# Tuning a nanobody against a maize RNA-polymerase-subunit kinase

Target kinase sequence: MSSNLYLVFEYMEHDLAGLAATPGLKFSEPQVKCYMQQLLSGLDHCHNRGVLHRDIKGANLLLDNNGILKIADFGLATFFNPKQKQHLTSRVVTLWYRPPELLLGATNYGAAVDLWSVDCILAELLSGKPIMPGRTEVEQLHKFFKLCSSPSEEF

Starting nanobody (VHH): QVQLVESGGGLVQAGGSLRLSCAASGATSSLNARTWFRQAPGKEREFVAAVNLENGKATYLPSVKGRFTISRDNAKNTVYLQMSSLKPEDTAVYYCGGMGYGVSRSRLFFLYWGQGTQVTVSS

Folding the sequences together gives this model.
């Protein structure tokens, strides 16, 4: 019998996409607010330390049984300096959560790319479906501009 | 604030060419990309082309790729849409657009549109 054997229940985590897709499960508005506050706090921690995540989506947001949210999968993360012109790849972020500047090929960007993905997740949690489920980069751009031109007097 | 003025629309026969221009004035340093959209009668507006002002990268609607070219003259704050091999289905009002975005934590997008210029392609 090993005294160093641990039960790893603390590592059996849900992800936000998986929970949101659970039949019969609906997050209350206070739960959504709590999750978004934790997400934004975690991203603020990363951004203040010069780290961009660049793949924020529900599948990369882990939840424990106490309602604690953790950001996972830093495989696309990079360092950035908001005071300098950057030369970063624009081919990051999962398509449905990719901001328009990346779709247009920007190579000098910052924390706003992660915050765009947060907004997409919030809209998805409130509506129950992805807000811009494009199949191609051009289709994704079209969906973005259609969303922004809803007023009848504009565009 | 940014003002956008399109010109160069008109009537052209199928197979012909036309060059649209869009002059920008005002706070143009706030723009990161310039775009073209079009709207045919009874249809929704659709994306046609964009150019990234940082690096010149162009993006096209698949149905116009190879026939249309977006270009820019930064000294004149002007973008162009060179249209060739025009087809009757290209008939639309063409709108120039401009987009500005920040690198800050604020998700502010600044979208500007012109009034449009009519392009009519006769068969």
């Amino acid at each position: 019998m090993s005294s160093n054997l641990y039960l790893v229940f603390e590592y059996m985590e849900h992800d936000l996409a998986g929970l949101a897709a659970t039949p019969g499960l609906k997050f209350s508005e206070p739960q959504v607010k709590c999750y978004m506050q934790q997400l934004l706090s975690g991203l603020d921690h990363c951004h203040n330390r010069g780290v961009l995540h660049r793949d924020i989506k529900g599948a990369n947001l882990l939840l424990d049984n106490n309602g604690i949210l953790k950001i996972a999968d830093f495989g696309l993360a990079t360092f950035f300096n908001p005071k300098q012109k950057q030369h970063l790849t624009s081919r990051v972020v999962t398509l449905w959560y990719r901001p328009p500047e990346l779709l247009l090929g920007a190579t000098n960007y910052g924390a706003a790319v992660d915050l765009w993905s947060v907004d997409c997740i919030l809209a998805e949690l409130l509506s129950g479906k992805p807000i811009m489920p494009g199949r191609t980069e051009v289709e994704q751009l079209h969906k973005f501009f259609k969303l922004c031109s809803s007023p009848s007097e504009e565009f | 604030q940014v003002q956008l003025v399109e010109s160069g629309g008109g009537l052209v026969q199928a197979g012909g060419s036309l060059r649209l221009s869009c002059a920008a004035s005002g706070a143009t340093s706030s723009l990161n990309a310039r775009t073209w959209f079009r709207q045919a009668p009874g249809k929704e507006r659709e994306f046609v082309a964009a150019v990234n002002l940082e690096n010149g990268k162009a993006t096209y609607l698949p149905s116009v790729k190879g026939r249309f070219t977006i270009s820019r003259d930064n000294a004149k704050n002007t973008v162009y849409l060179q249209m060739s091999s025009l087809k009757p289905e290209d008939t639309a009002v063409y709108y120039c657009g401009g987009m500005g975005y920040g690198v800050s934590r604020s998700r502010l997008f600044f979208l500007y549109w012109g009034q449009g210029t009519q392009v009519t392609v006769s068969s």

The site combined the target's P100–L104 stretch, the adjoining G105 loop, and helical surfaces bearing W116, F144 and F145. The nanobody approached it with CDR2, CDR3 and several framework residues. Numbering is sequential along each chain, with no antibody scheme applied.

Nothing was assayed: all structures and binding effects came from a model. Each mutant was built on the best nanobody so far, called the working design.

## CDR3 around target E101

Think of the first mutant, A58L/Y101W/F109Y, as a predicted upgrade to binding. Binder W101 kept the tyrosine's contact with target E101 and extended to L104 and A106. Binder Y109 still lay against target P100, W116 and F144, but added a hydrogen bond to E101, which phenylalanine's side chain cannot make. Position 58 had no lasting contact either way. Credit could not be divided, and all three replacements entered the working design.

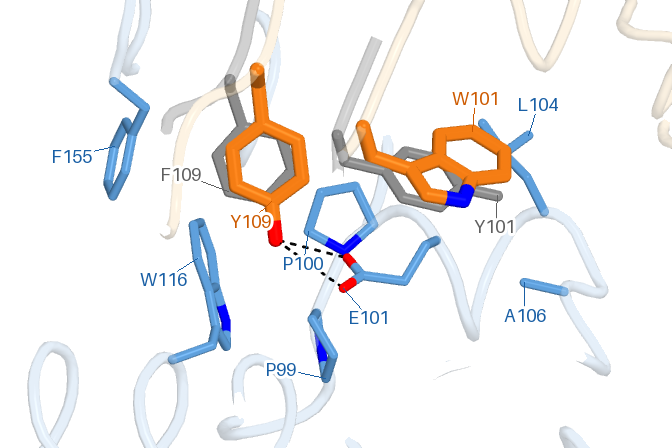
F109Y and Y101W near target P100, E101, L104 and W116, with old side chains gray, new ones orange and target residues blue. Here and below, any dashes link polar atoms that lie close in one sampled model; the description keeps to bonds found in a majority of the models.

Predicted affinity for S104V/Y109D/L111V went down. Binder D109 lost all the tyrosine's contacts, and the pose moved. An acid probably suited neither the nonpolar surface nor the negative charge of target E101. Binder V111 still reached target C148 and added F144, while V104 found no partner.

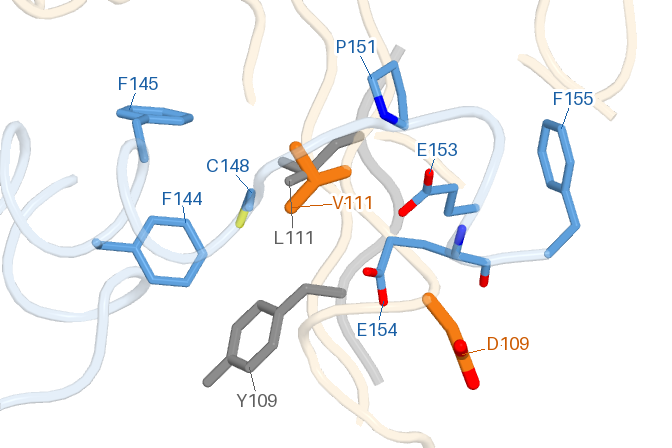
L111V and Y109D with target F144, F145, C148 and F155.

Relative to the working design, W101N/V103W/L108N/Y109I made the modelled interaction much weaker. Binder N101 only grazed target E101, and I109 gave up both the hydrogen bond to it and the contact with F144. Binder W103 and N108 engaged nothing consistently. Losing both aromatic side chains at 101 and 109 was a plausible cause.

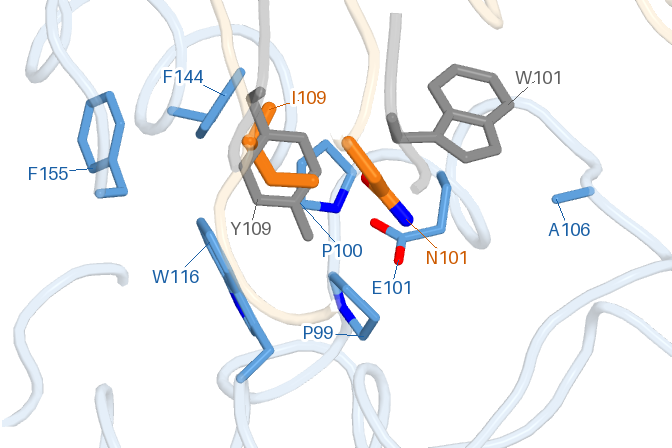
Y109I and W101N with target P100, E101, W116 and F144.

Carrying W101R, the nanobody was predicted to bind about like the working design. The pose shifted, and arginine traded the tryptophan's packing for a salt bridge to target E101 and a hydrogen bond to the N108 backbone. Polar contacts apparently could stand in for the ring. W101 stayed.

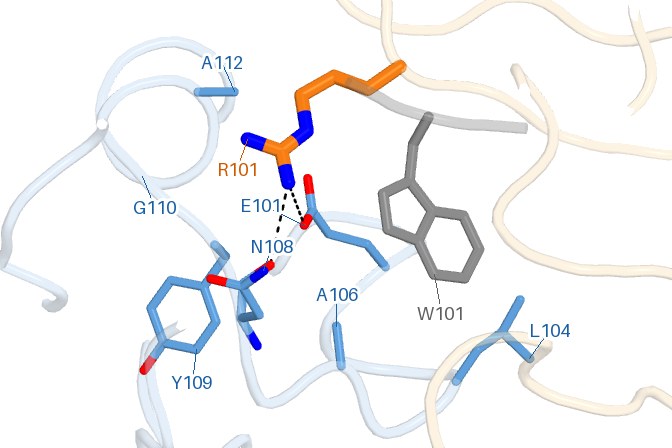
W101R with target E101, L104, A106 and N108.

Think of G102P as an upgrade in computed binding. Glycine had merely brushed target E101, whereas proline settled against A112. Proline also restricts the backbone, so it may have helped hold CDR3 in its bound shape. This lone replacement joined the working design.

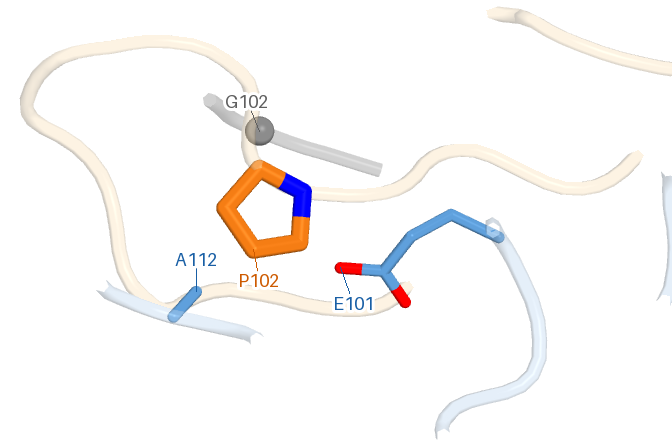
G102P with target E101 and A112.

## CDR2 and the target's G105 loop

Predicted affinity fell for N55S/T59F/S104V/L111A. The shorter S55 lost asparagine's hydrogen bond to the target G105 backbone, and A111 no longer reached target F145 or C148. Binder F59 gained packing against target L104, seemingly too little to compensate, while position 104 remained marginal.

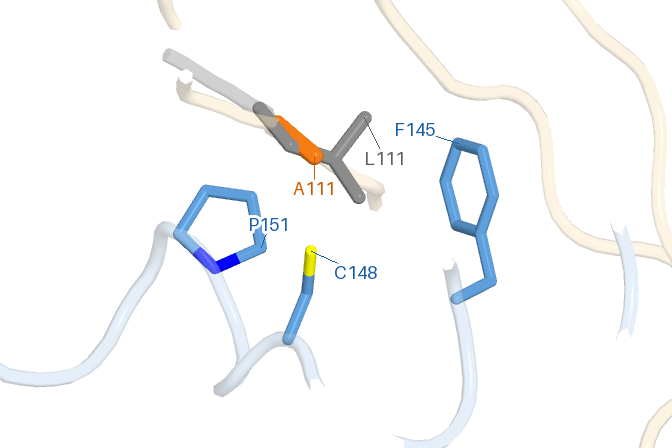
L111A with target F145, C148 and P151.

K57R left the modelled interaction about as strong as the working design's. Arginine kept lysine's contact with target G105 and added a hydrogen bond to S90, but also came close to the positively charged target R91. Attraction and repulsion may have cancelled, and K57 was retained.

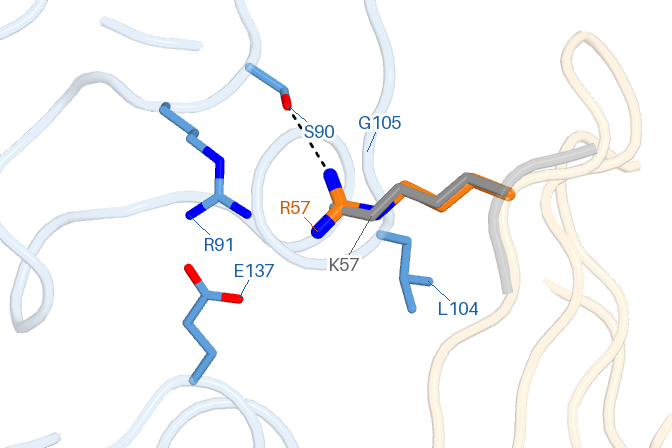
K57R with target S90, R91 and G105.

Carrying A50Y/N52L/T59A/R107Y, the nanobody was expected to bind far worse than the working design. Binder L52 touched target G105 but could not reproduce asparagine's hydrogen bond to the L104 backbone, and binder N55 lost its bond too. Binder Y50 did bond to target L104, so its bulk may have disturbed the original arrangement. Binder A59 lost threonine's faint contacts, while Y107 added target A112 to the existing L115 contact.

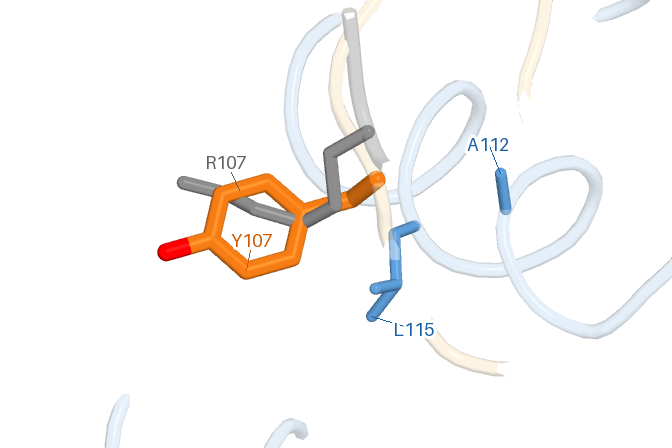
R107Y with target A112 and L115.

## CDR3 across the target's aromatic surface

Think of W101T/V103Q/Y109L as a large predicted downgrade. Binder T101 and L109 held none of the aromatics' contacts, Q103 exchanged packing on target N108 for a glancing touch of A112, and the pose changed. Leucine is hydrophobic, but that alone evidently did not preserve the fit in this combination.

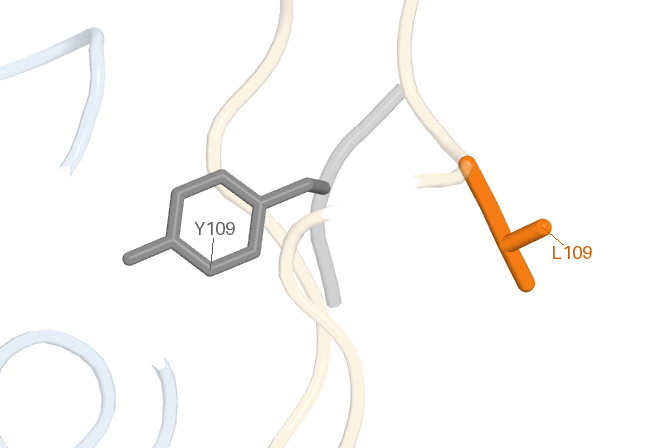
Y109L, with the old binder overlaid on the new pose and no target residue near enough to draw.

Predicted affinity for K57R/M99L/S104E/L111I went up. Binder L99 kept target P100, F144 and F145 while releasing L104, and I111 added F144 to leucine's contacts with F145 and C148. Binder E104, where serine had scarcely touched the target, made a backbone-to-backbone hydrogen bond with A112, suggesting a change in loop placement rather than a use for its charge. Binder R57, neutral on its own earlier, made only faint contacts. All four were carried forward.

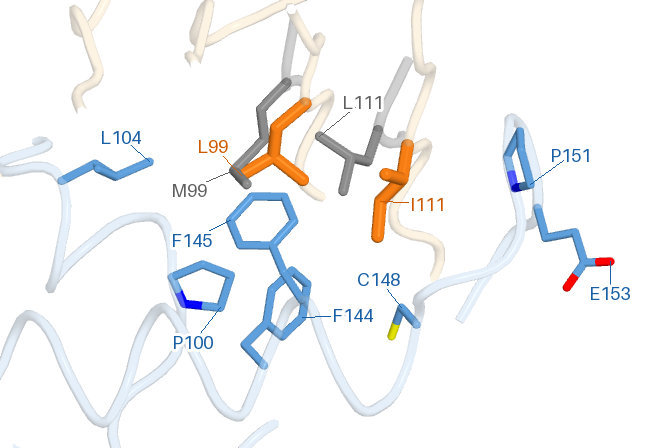
L111I and M99L with target P100, F144, F145 and C148.

Against this new working design, P102A/L108P/Y109F made the computed interaction much weaker. Binder F109 still met target P100, E101 and W116, but lost the hydrogen bond to E101, packing on F144 and F155, and a backbone bond with F155. Binder A102 hardly reached target A112, and P108 stayed peripheral like the leucine before it. Removing the hydroxyl and moving a proline could both have unsettled CDR3.

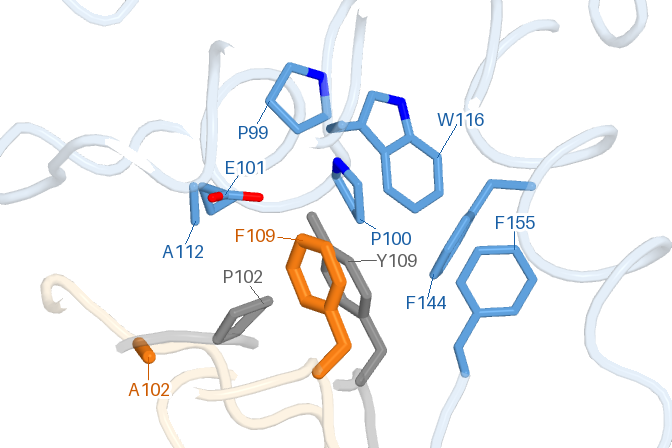
Y109F and P102A with target P100, E101, A112 and W116.

Carrying N55P/R107D/I111L, the nanobody bound worse in the prediction. Binder R107 had by now been lying against target L115 and forming a salt bridge with D119. Aspartate did neither, and its charge would be expected to repel D119. Binder P55 lost the hydrogen bond to target G105, while L111 gave up F144 but gained a backbone bond with S152.

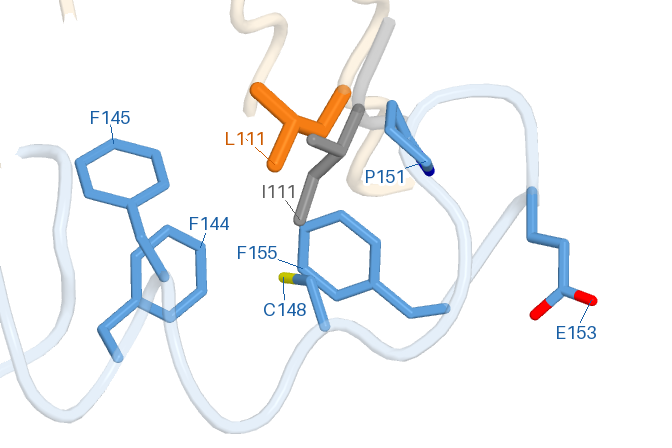
I111L with target F144, F145 and C148.

## The CDR2 and CDR3 contacts together

Think of N52L/E54A/N55T/I111M as a predicted downgrade. The CDR2 replacements removed hydrogen bonds to the target's L104 and G105 backbone and to N108. Binder L52 packed along target L104–A106 instead, probably a poor substitute beside exposed polar backbone. Binder M111 kept target F145 and C148 but lost F144.

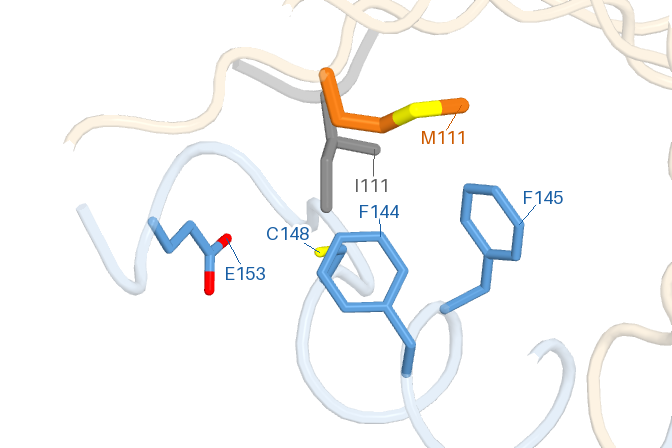
I111M with target F144, F145 and C148.

Predicted affinity for N52Y/N55H/R107I dropped. Binder H55 preserved the hydrogen bond to target G105, but Y52 swapped the L104 bond for contact with A106. Binder I107 spread across target A112, L115, W116 and D119 without the salt bridge. Broader packing apparently did not repay the lost polar interactions.

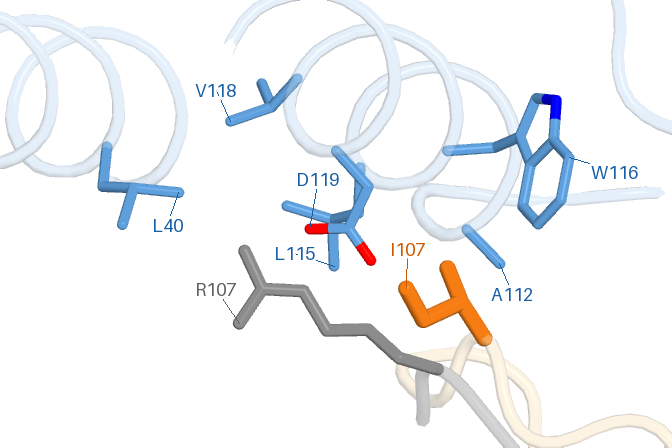
R107I with target A112, L115, W116 and D119.

Relative to the working design, I111T made the modelled interaction neither clearly stronger nor weaker. Threonine held target F145 but let go of F144 and C148. Those contacts therefore looked dispensable, which cautions against blaming position 111 for the earlier losses. I111 stayed.

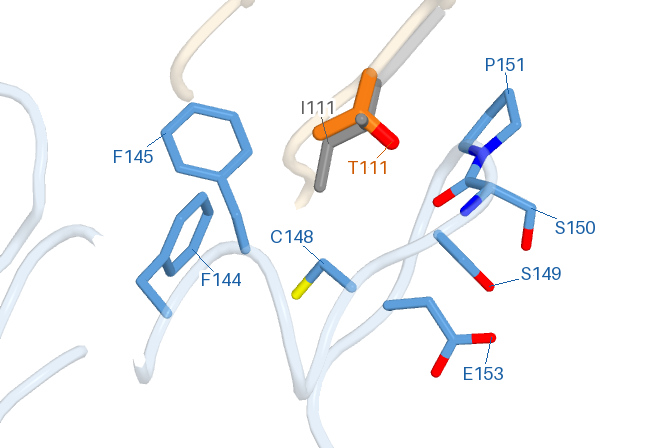
I111T with target F144, F145 and C148.

Carrying N52D/E104Q/Y109W/I111W, the nanobody was predicted to bind far worse. Binder D52 and Q104 lost the hydrogen bonds to target L104 and A112, respectively. Unlike asparagine, a charged aspartate side chain has no hydrogen to donate. Binder W109 still bonded to target E101 but lost F144 and F155, while W111 lost F145. The larger rings may have fitted poorly, and the E101 bond alone was not enough.

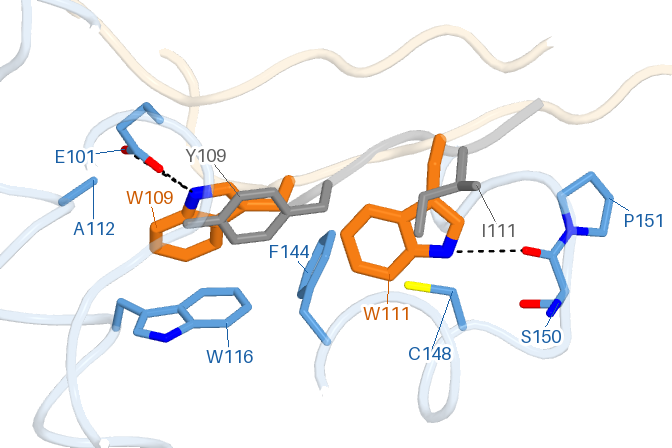
Y109W and I111W with target E101, W116, F144 and C148.

Think of A50E/T59N/L99F/Y112F as a major downgrade in computed binding. The pose shifted, binder F99 traded target F145 for L104, and F112 lost the tyrosine's contact with S152. Binder N59 shed threonine's light contacts, while E50 pressed against target L104, a potentially costly place for a charge. No single cause could be isolated.

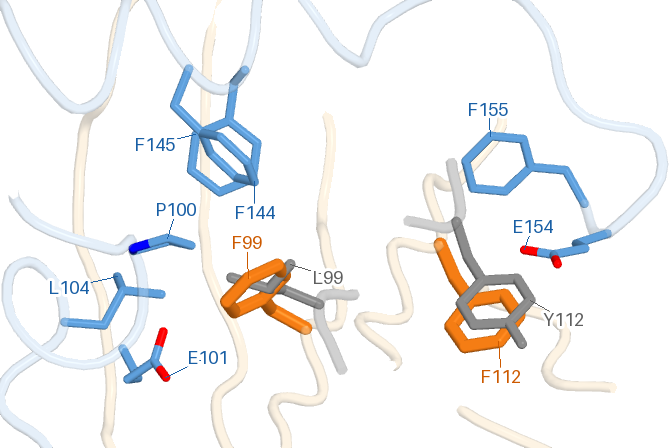
L99F and Y112F with target P100, L104, F144 and F145.

Predicted affinity for L99I stayed about the same. Isoleucine met target P100, F144 and F145 just as leucine had, suggesting that the position of the branch mattered little. L99 was kept.

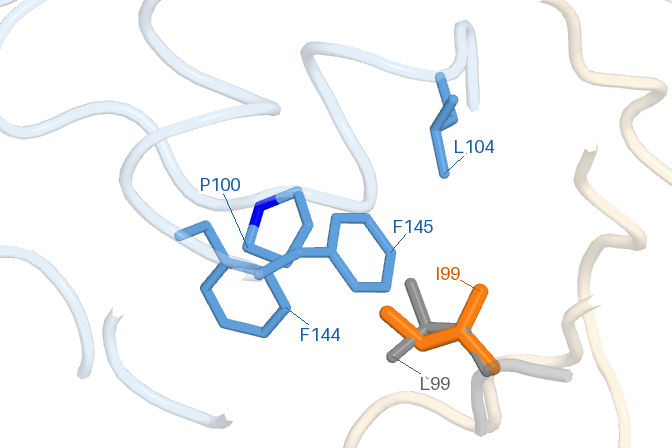
L99I with target P100, F144 and F145.

## The whole interface

The best design carried K57R/A58L/M99L/Y101W/G102P/S104E/F109Y/L111I. It was predicted to bind far better than the starting nanobody, with a confidently modelled interface.

Final nanobody: QVQLVESGGGLVQAGGSLRLSCAASGATSSLNARTWFRQAPGKEREFVAAVNLENGRLTYLPSVKGRFTISRDNAKNTVYLQMSSLKPEDTAVYYCGGLGWPVERSRLYFIYWGQGTQVTVSS

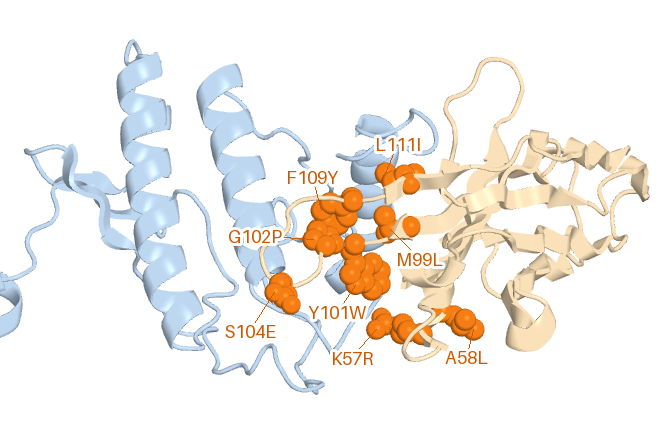
The final complex, with the target pale blue, the binder pale orange and side chains that differ from the start shown as orange spheres.

The predictions favored a hydrophobic core with well-placed polar contacts around it. Binder framework residues F37, F47 and W113 lay on target F145, V138 and L141, with leucine or isoleucine at binder 99 covering target P100, F144 and F145. Binder 111 accepted isoleucine or threonine.

In CDR3, the favored choices were tyrosine at 109, packing against target W116 and bonding to E101, proline at 102 against target A112, and tryptophan or arginine at 101. Binder R105 and R107 paired with target D44 and D119. In CDR2, the predictions favored asparagines at 52 and 55, bonding to the target's L104 and G105 backbone.

The changes to avoid were replacing Y109, removing the positive charge at binder 107, and giving up the CDR2 hydrogen bonds for nonpolar contact. Each appeared only alongside other replacements, so these warnings are less certain than the predicted benefit of P102, which was tested alone.